Client: My target is an Hpt domain-containing protein from Cognatishimia: MMQGTEADKSAILQAGLAKIRERFISSIDGRIEEFCALLERLENPETEESACLDIRAEAHKLHGICGSVGFPRMGALAAQLEQHIDSLVAGPRPLNTDFVDELLNTLMDEMEQSLDGAA

My starting nanobody is: QVQLQESGGGLVQAGGSLKLSCTASGLIDSIKSMGWFRQIARKKREFVASIKSVTGATNYLDSVKGRFIISRDDAKNTLYLQMNSLKPEDTAVYYCAARLKYGSKLTVETVDYWGQGTQVTVSS

This is the structural model for those sequences.
Amino acid sequence: MMQGTEADKSAILQAGLAKIRERFISSIDGRIEEFCALLERLENPETEESACLDIRAEAHKLHGICGSVGFPRMGALAAQLEQHIDSLVAGPRPLNTDFVDELLNTLMDEMEQSLDGAA
Amino acid sequence: QVQLQESGGGLVQAGGSLKLSCTASGLIDSIKSMGWFRQIARKKREFVASIKSVTGATNYLDSVKGRFIISRDDAKNTLYLQMNSLKPEDTAVYYCAARLKYGSKLTVETVDYWGQGTQVTVSS
């Protein structure tokens, strides 16, 4: 038996996206904790550059997910952070990571707000 | 927007103990770290101890490690500093501090809110 009007097909797609979105929201606290640890490494000159690269990697993953689960501002902030780090590490040393700190804090505040709105 | 009120200062003999308290009020949900600074007369304000809201991670000035213990009671929005084995060199005005940004460094330049301070005097 063939199923699916246009409304049924849209409802099934939206139910699937809602489940992916719920799993993503469940992951936010853990991602915040990882970013907190990376910020500590960023404050230490011996680990500063590797922390930037790890922050970039986590921001890249976050950007890849956010578009599909309906968090466009979080995705935009993650992309901005990634692009800034790309420019920073391509430039001269020592790295000035003040704006990395600022952008990551803004992203983490947005991540916290997604938990409040989901509740 | 955030108010910090210290208490528990006073006069104590060398070798004694004091416990400082700092109660936070206002828009406290944004606080990411808290700590204690002190100002010895005619010197710059110096970091003493900090604690992070999310991880509970603590950090201490080297000269107070093992003698001072920072802690938090989240239900009461209260920060504590247990000061043991006090020395005359610990005599200072102690300030509660709060930072609204994530990060490991709590410095005079990164503090967003200060308390008014409480005097600790350690006599020989």

Where do they meet?

Consultant: On a helical, largely acidic surface. Binder Tyr102, in CDR3, lies against target Ile32, Cys36, Asn105 and Met108, while binder Lys32 and Lys52 form salt bridges with target Glu112 and Glu40, respectively. Numbering is sequential, without an antibody scheme. Every structure and binding effect here is computed rather than measured.

Client: The first design has alanine in place of Ser104, which rests against target Glu40 and Glu43. Does it hold on as well as before?

Consultant: Yes, about as well, in the prediction. Ala104 makes a backbone hydrogen bond to Glu43, so the serine hydroxyl seems dispensable. The starting nanobody remains the incumbent, our best so far.

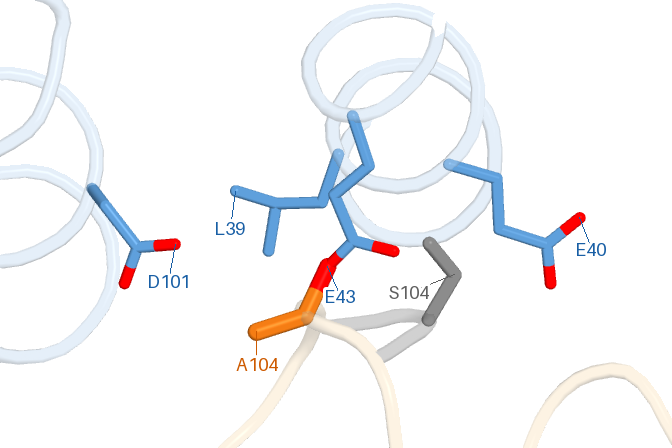
Alanine (orange) in place of Ser104 (gray), with target Leu39, Glu40, Glu43 and Asp101 in blue. Dashes in these pictures mark polar contacts in a single prediction; the text counts only contacts that most of the models share.

Client: What happens with leucine in place of Arg99, arginine in place of Tyr102 and glutamine in place of Gly103? Arg99 has no steady contact and Gly103 grazes target Leu39. Tyr102, besides packing, hydrogen-bonds to target Glu112 and, through backbone, Asn105.

Consultant: Predicted binding drops sharply, and no reliable pose emerges. Losing the tyrosine's packing is a plausible cause, though this design cannot separate the three changes.

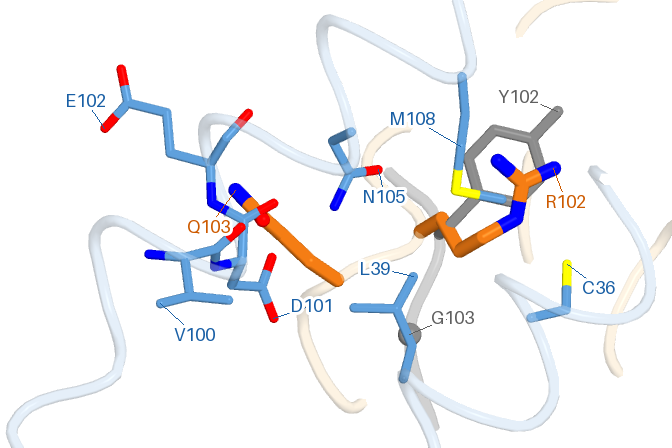
Arginine in place of Tyr102 and glutamine in place of Gly103, overlaid on the incumbent's pose near target Cys36, Leu39 and Asn105.

Client: Does asparagine in place of Ala57, which brushes target Glu40, make it stick better?

Consultant: No, modelled binding stays roughly where it is. Asn57 packs against Glu40 and hydrogen-bonds to it, perhaps only repaying the cost of shedding water. The change is not kept.

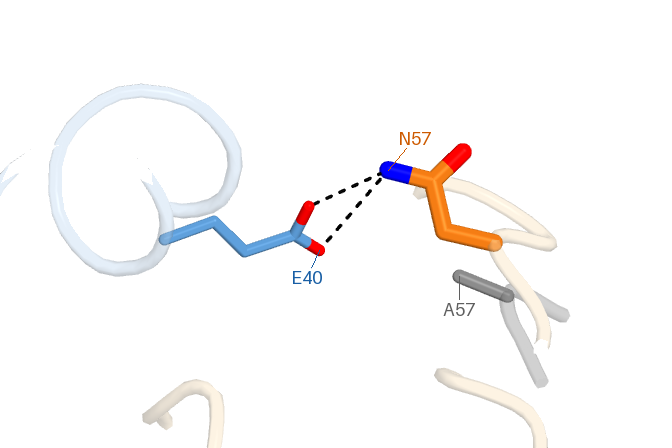
Asparagine in place of Ala57, beside target Glu40.

Client: Take leucine in place of Arg99, asparagine in place of Tyr102 and isoleucine in place of Lys105. Only the tyrosine has steady target contacts. Does this hold on as well?

Consultant: No, it is predicted to hold far less well, with no dependable placement. Asparagine is probably too small and polar to replace the ring, although the other changes may contribute.

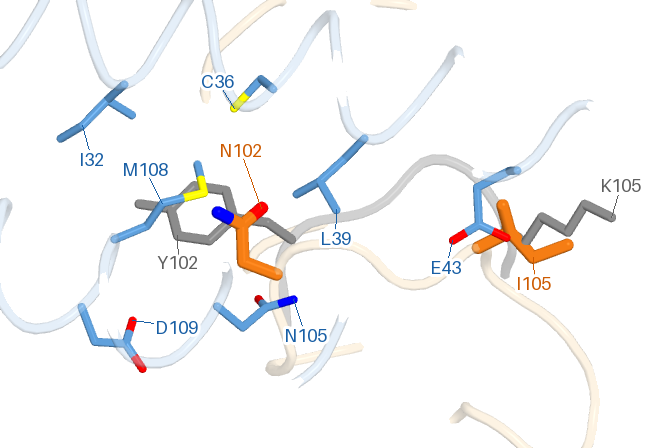
Asparagine in place of Tyr102 and isoleucine in place of Lys105, overlaid on the incumbent's pose near target Ile32, Cys36 and Glu43.

Client: What happens with threonine in place of Ser33, isoleucine in place of Ala57, alanine in place of Gly103 and leucine in place of Ser104? Ser33 has no steady partner; the others lie by target Leu39, Glu40 and Glu43.

Consultant: Computed binding falls steeply. Leucine at 104 may sit poorly against the glutamates, but without a trustworthy pose that is a guess.

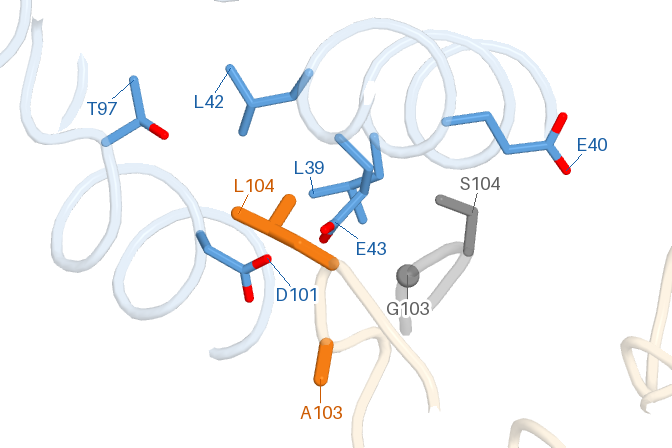
Leucine in place of Ser104 and alanine in place of Gly103, overlaid on the incumbent's pose near target Leu39, Glu40 and Glu43.

Client: Does arginine in place of Tyr102 alone improve sticking? It replaces the ring lying on target Ile32, Cys36 and Met108.

Consultant: No, predicted binding is much worse, and the pose is uncertain. Despite its acidic surroundings, this patch is mostly nonpolar, and likely suits a ring better than a flexible, charged chain.

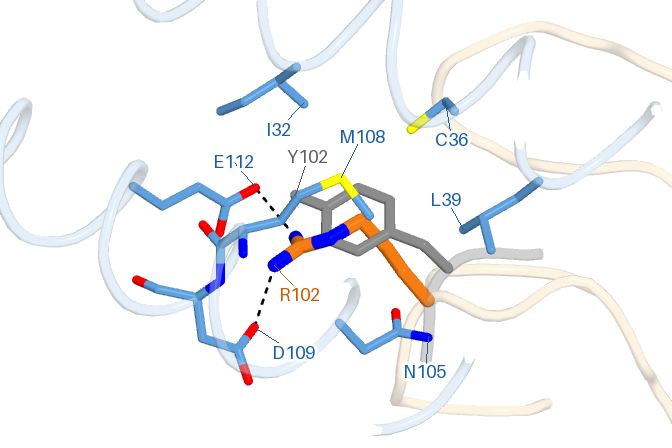
Arginine in place of Tyr102, among target Ile32, Cys36, Met108 and Glu112.

Client: Consider glycine in place of Lys101, which skims target Asn105, with alanine in place of Gly103 and leucine in place of Ser104, by target Leu39, Glu40 and Glu43. Is the hold preserved?

Consultant: No, the expected hold is far weaker, with no convincing pose. Ala103 and Leu104 now appear together in two poor designs, which casts suspicion without isolating either. Glycine might also loosen the loop.

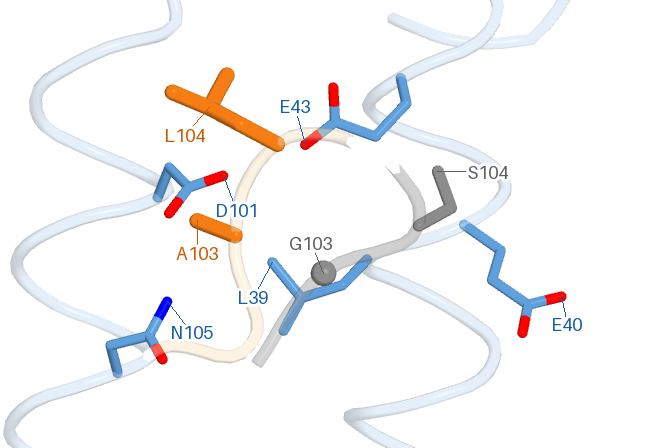
Leucine in place of Ser104 and alanine in place of Gly103, overlaid on the incumbent's pose near target Glu40, Glu43 and Asp101.

Client: What about glutamate in place of Lys32, tryptophan in place of Ala57 and alanine in place of Gly103? Lys32 pairs with target Glu112; the others lightly touch Glu40 and Leu39.

Consultant: Modelled binding goes far down, leaving no contacts to trust. Glutamate could be repelled by Glu112, but the bulky tryptophan or the recurring Ala103 could also be responsible.

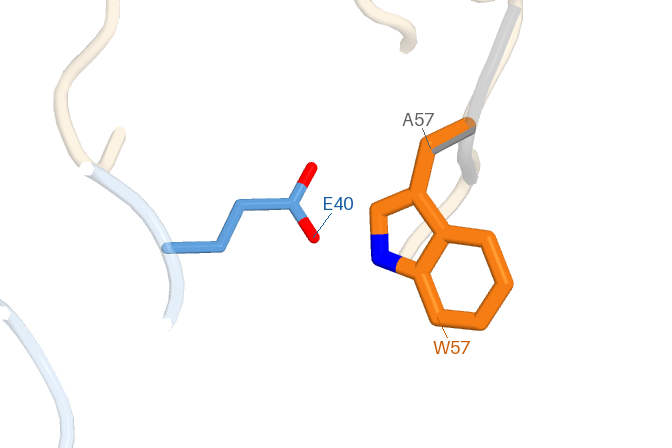
Tryptophan in place of Ala57, overlaid on the incumbent's pose beside target Glu40.

Client: Does valine in place of Tyr102, on the target's Ile32, Cys36 and Met108 patch, make it stick better?

Consultant: No, computed binding is far worse, without a settled pose. Hydrophobicity alone seems insufficient: short, branched valine probably lacks the ring's reach and flat face.

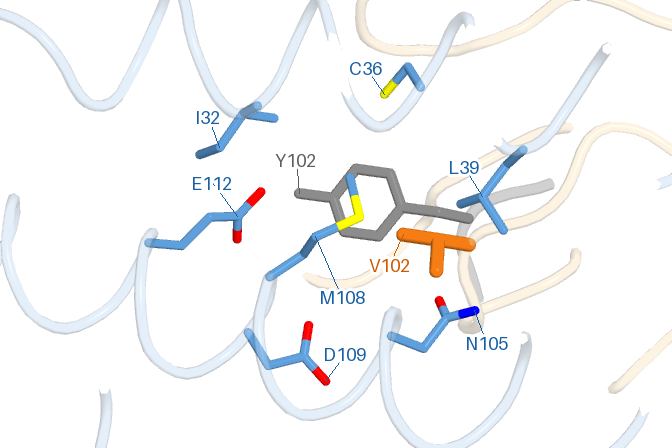
Valine in place of Tyr102, overlaid on the incumbent's pose near target Ile32, Cys36 and Met108.

Client: Next come arginine in place of Lys32, asparagine in place of Arg99, leucine in place of Tyr102 and tyrosine in place of Ser104. The old residues cover target Glu112, the nonpolar patch, Glu40 and Glu43. Does it hold as well?

Consultant: No, its predicted hold is much poorer and its placement unclear. That fits a need for an aromatic ring at 102, though the other changes cloud the inference. The incumbent is still the start.

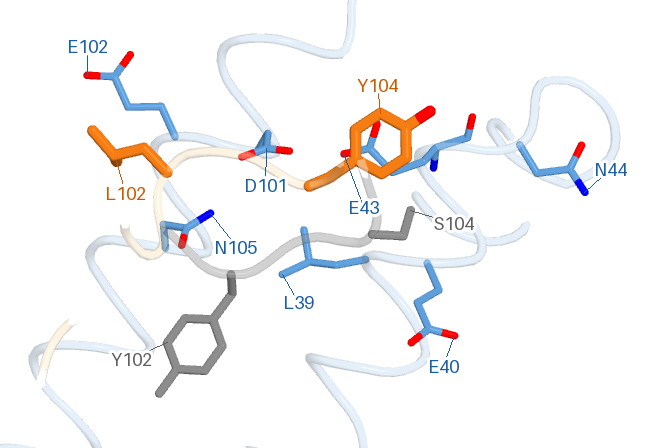
Leucine in place of Tyr102 and tyrosine in place of Ser104, overlaid on the incumbent's pose near target Glu40, Glu43 and Asn105.

Client: What happens with arginine in place of Lys52, phenylalanine in place of Tyr102, leucine in place of Gly103 and alanine in place of Ser104? On the target, Lys52 pairs with Glu40, Tyr102 covers the patch, Gly103 grazes Leu39, and Ser104 meets Glu40 and Glu43.

Consultant: Predicted binding goes up, making this the incumbent. The pose shifts. Arg52 bridges to target Glu33 and packs against Cys36. Phe102 lacks the hydrogen bond to Glu112 but keeps the patch and adds Asp109. Leu103 makes only glancing contact, and Ala104 rests on Glu40. Binder Val54 now reaches target Glu112, while binder Thr55 gains Asp29 and a hydrogen bond to Glu33. The ring apparently matters more than its hydroxyl, but no single change can claim the gain.

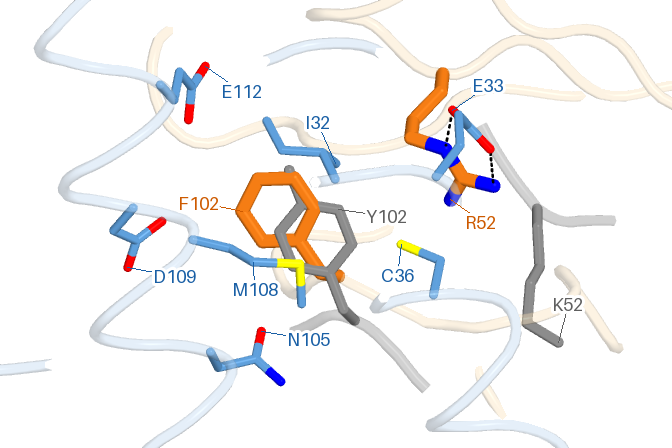
Phenylalanine in place of Tyr102 and arginine in place of Lys52, with target Ile32, Glu33, Cys36 and Met108.

Client: Now take arginine in place of Lys32, tyrosine in place of Thr55 and leucine in place of Lys101. Lys32 bridges to target Asp109 and Glu112, Thr55 sits on Asp29, Ile32 and Glu33, and Lys101 pairs with Asp101 and touches Asn105. Does it stick better?

Consultant: No, modelled binding is far worse, with no credible pose. Leucine cannot form a salt bridge, tyrosine may crowd the threonine's spot, and arginine may pair differently. Any could matter.

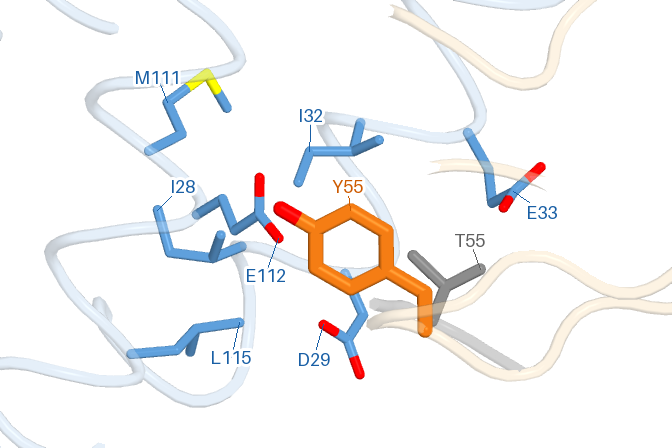
Tyrosine in place of Thr55, overlaid on the incumbent's pose near target Asp29, Ile32 and Glu33.

Client: Does it hold as well with leucine in place of Ser33, lysine in place of Ala57 and asparagine in place of Arg99? Only Ala57 has a steady contact, with target Glu33.

Consultant: Yes, and even better, by prediction, so all three are carried forward. Lys57 still packs against Glu33, and the others gain no steady partner. The contacts don't explain the improvement.

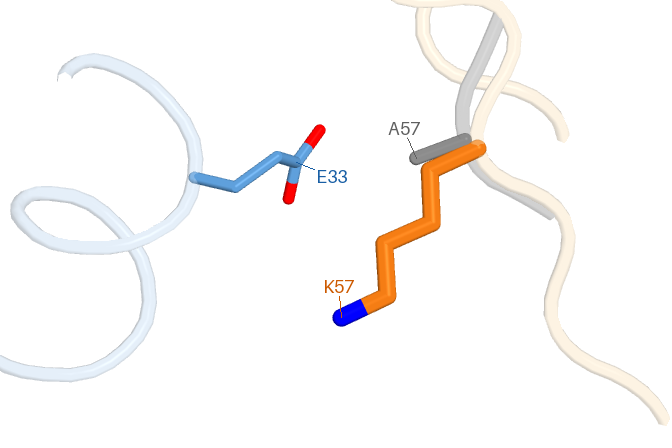
Lysine in place of Ala57, beside target Glu33.

Client: What happens with arginine in place of Leu103, which only brushes target Cys36?

Consultant: Computed binding rises, and this becomes the incumbent. Arg103 forms a salt bridge with target Asp101. As the only change, it earns the credit, probably by giving a nearly idle position a charged partner.

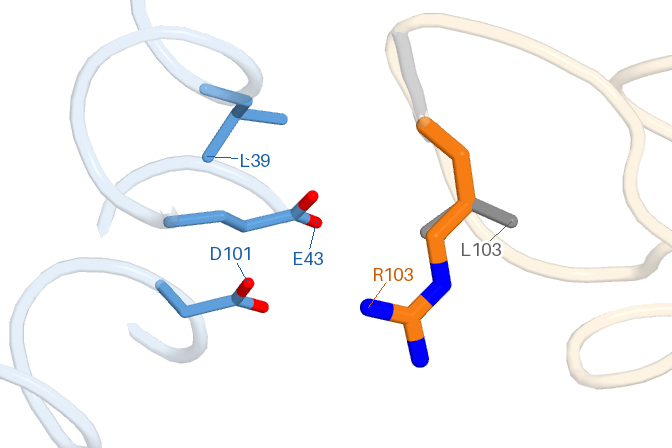
Arginine in place of Leu103, with target Leu39, Glu43 and Asp101.

Client: Does it stick better with arginine in place of Lys57, tryptophan in place of Phe102, glycine in place of Arg103 and serine in place of Ala104? Those contact the target's Glu33, nonpolar patch, Asp101 and Glu40, respectively.

Consultant: No, predicted binding is much worse. Arg57 gains a salt bridge to Glu33, and binder Lys105 meets Glu40. Trp102 hydrogen-bonds to target Asp109 and touches Glu112, but loses Cys36 and the backbone bond to Asn105. Gly103 gives up the Asp101 bridge, and Ser104 has no steady contact. Together, the losses presumably outweigh the gains.

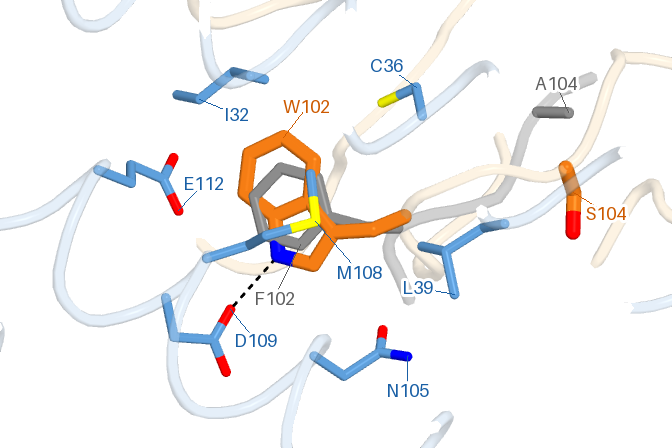
Tryptophan in place of Phe102 and serine in place of Ala104, with target Ile32, Cys36, Asn105 and Asp109.

Client: Which design is best overall?

Consultant: The incumbent, carrying Leu33, Arg52, Lys57, Asn99, Phe102, Arg103 and Ala104. It is predicted to bind far better than the start: QVQLQESGGGLVQAGGSLKLSCTASGLIDSIKLMGWFRQIARKKREFVASIRSVTGKTNYLDSVKGRFIISRDDAKNTLYLQMNSLKPEDTAVYYCAANLKFRAKLTVETVDYWGQGTQVTVSS

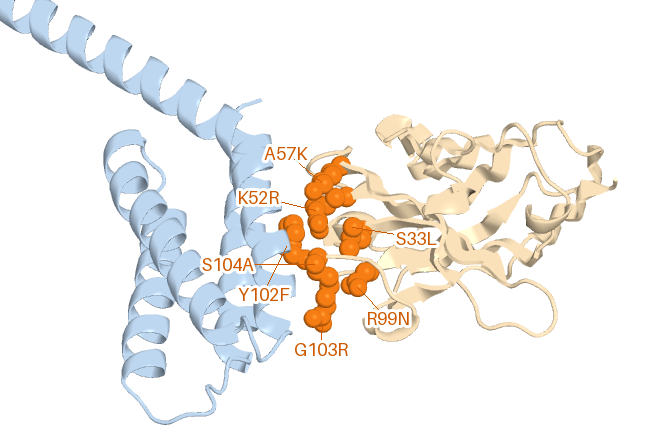
The final complex, with the target pale blue, the binder pale orange and side chains that differ from the start as orange spheres.

Client: What does this target want from a binder?

Consultant: The predictions favor a six-membered aromatic ring at binder 102, phenylalanine in the best design, against target Ile32, Cys36, Asn105 and Met108. Around it, they favor positive side chains facing the target's acids: Lys32 with Asp109 and Glu112, Arg52 with Glu33, Arg103 with Asp101, and Lys105 with Glu40. The binder's compact Val54, Thr55 and Ala104 complete the packing, along with Lys57.

They disfavor arginine or valine at 102. Less certainly, because these come only with other changes, they disfavor asparagine, leucine or tryptophan there, alanine at 103, bulk at 55 or 104, and replacing Lys32 or Lys101.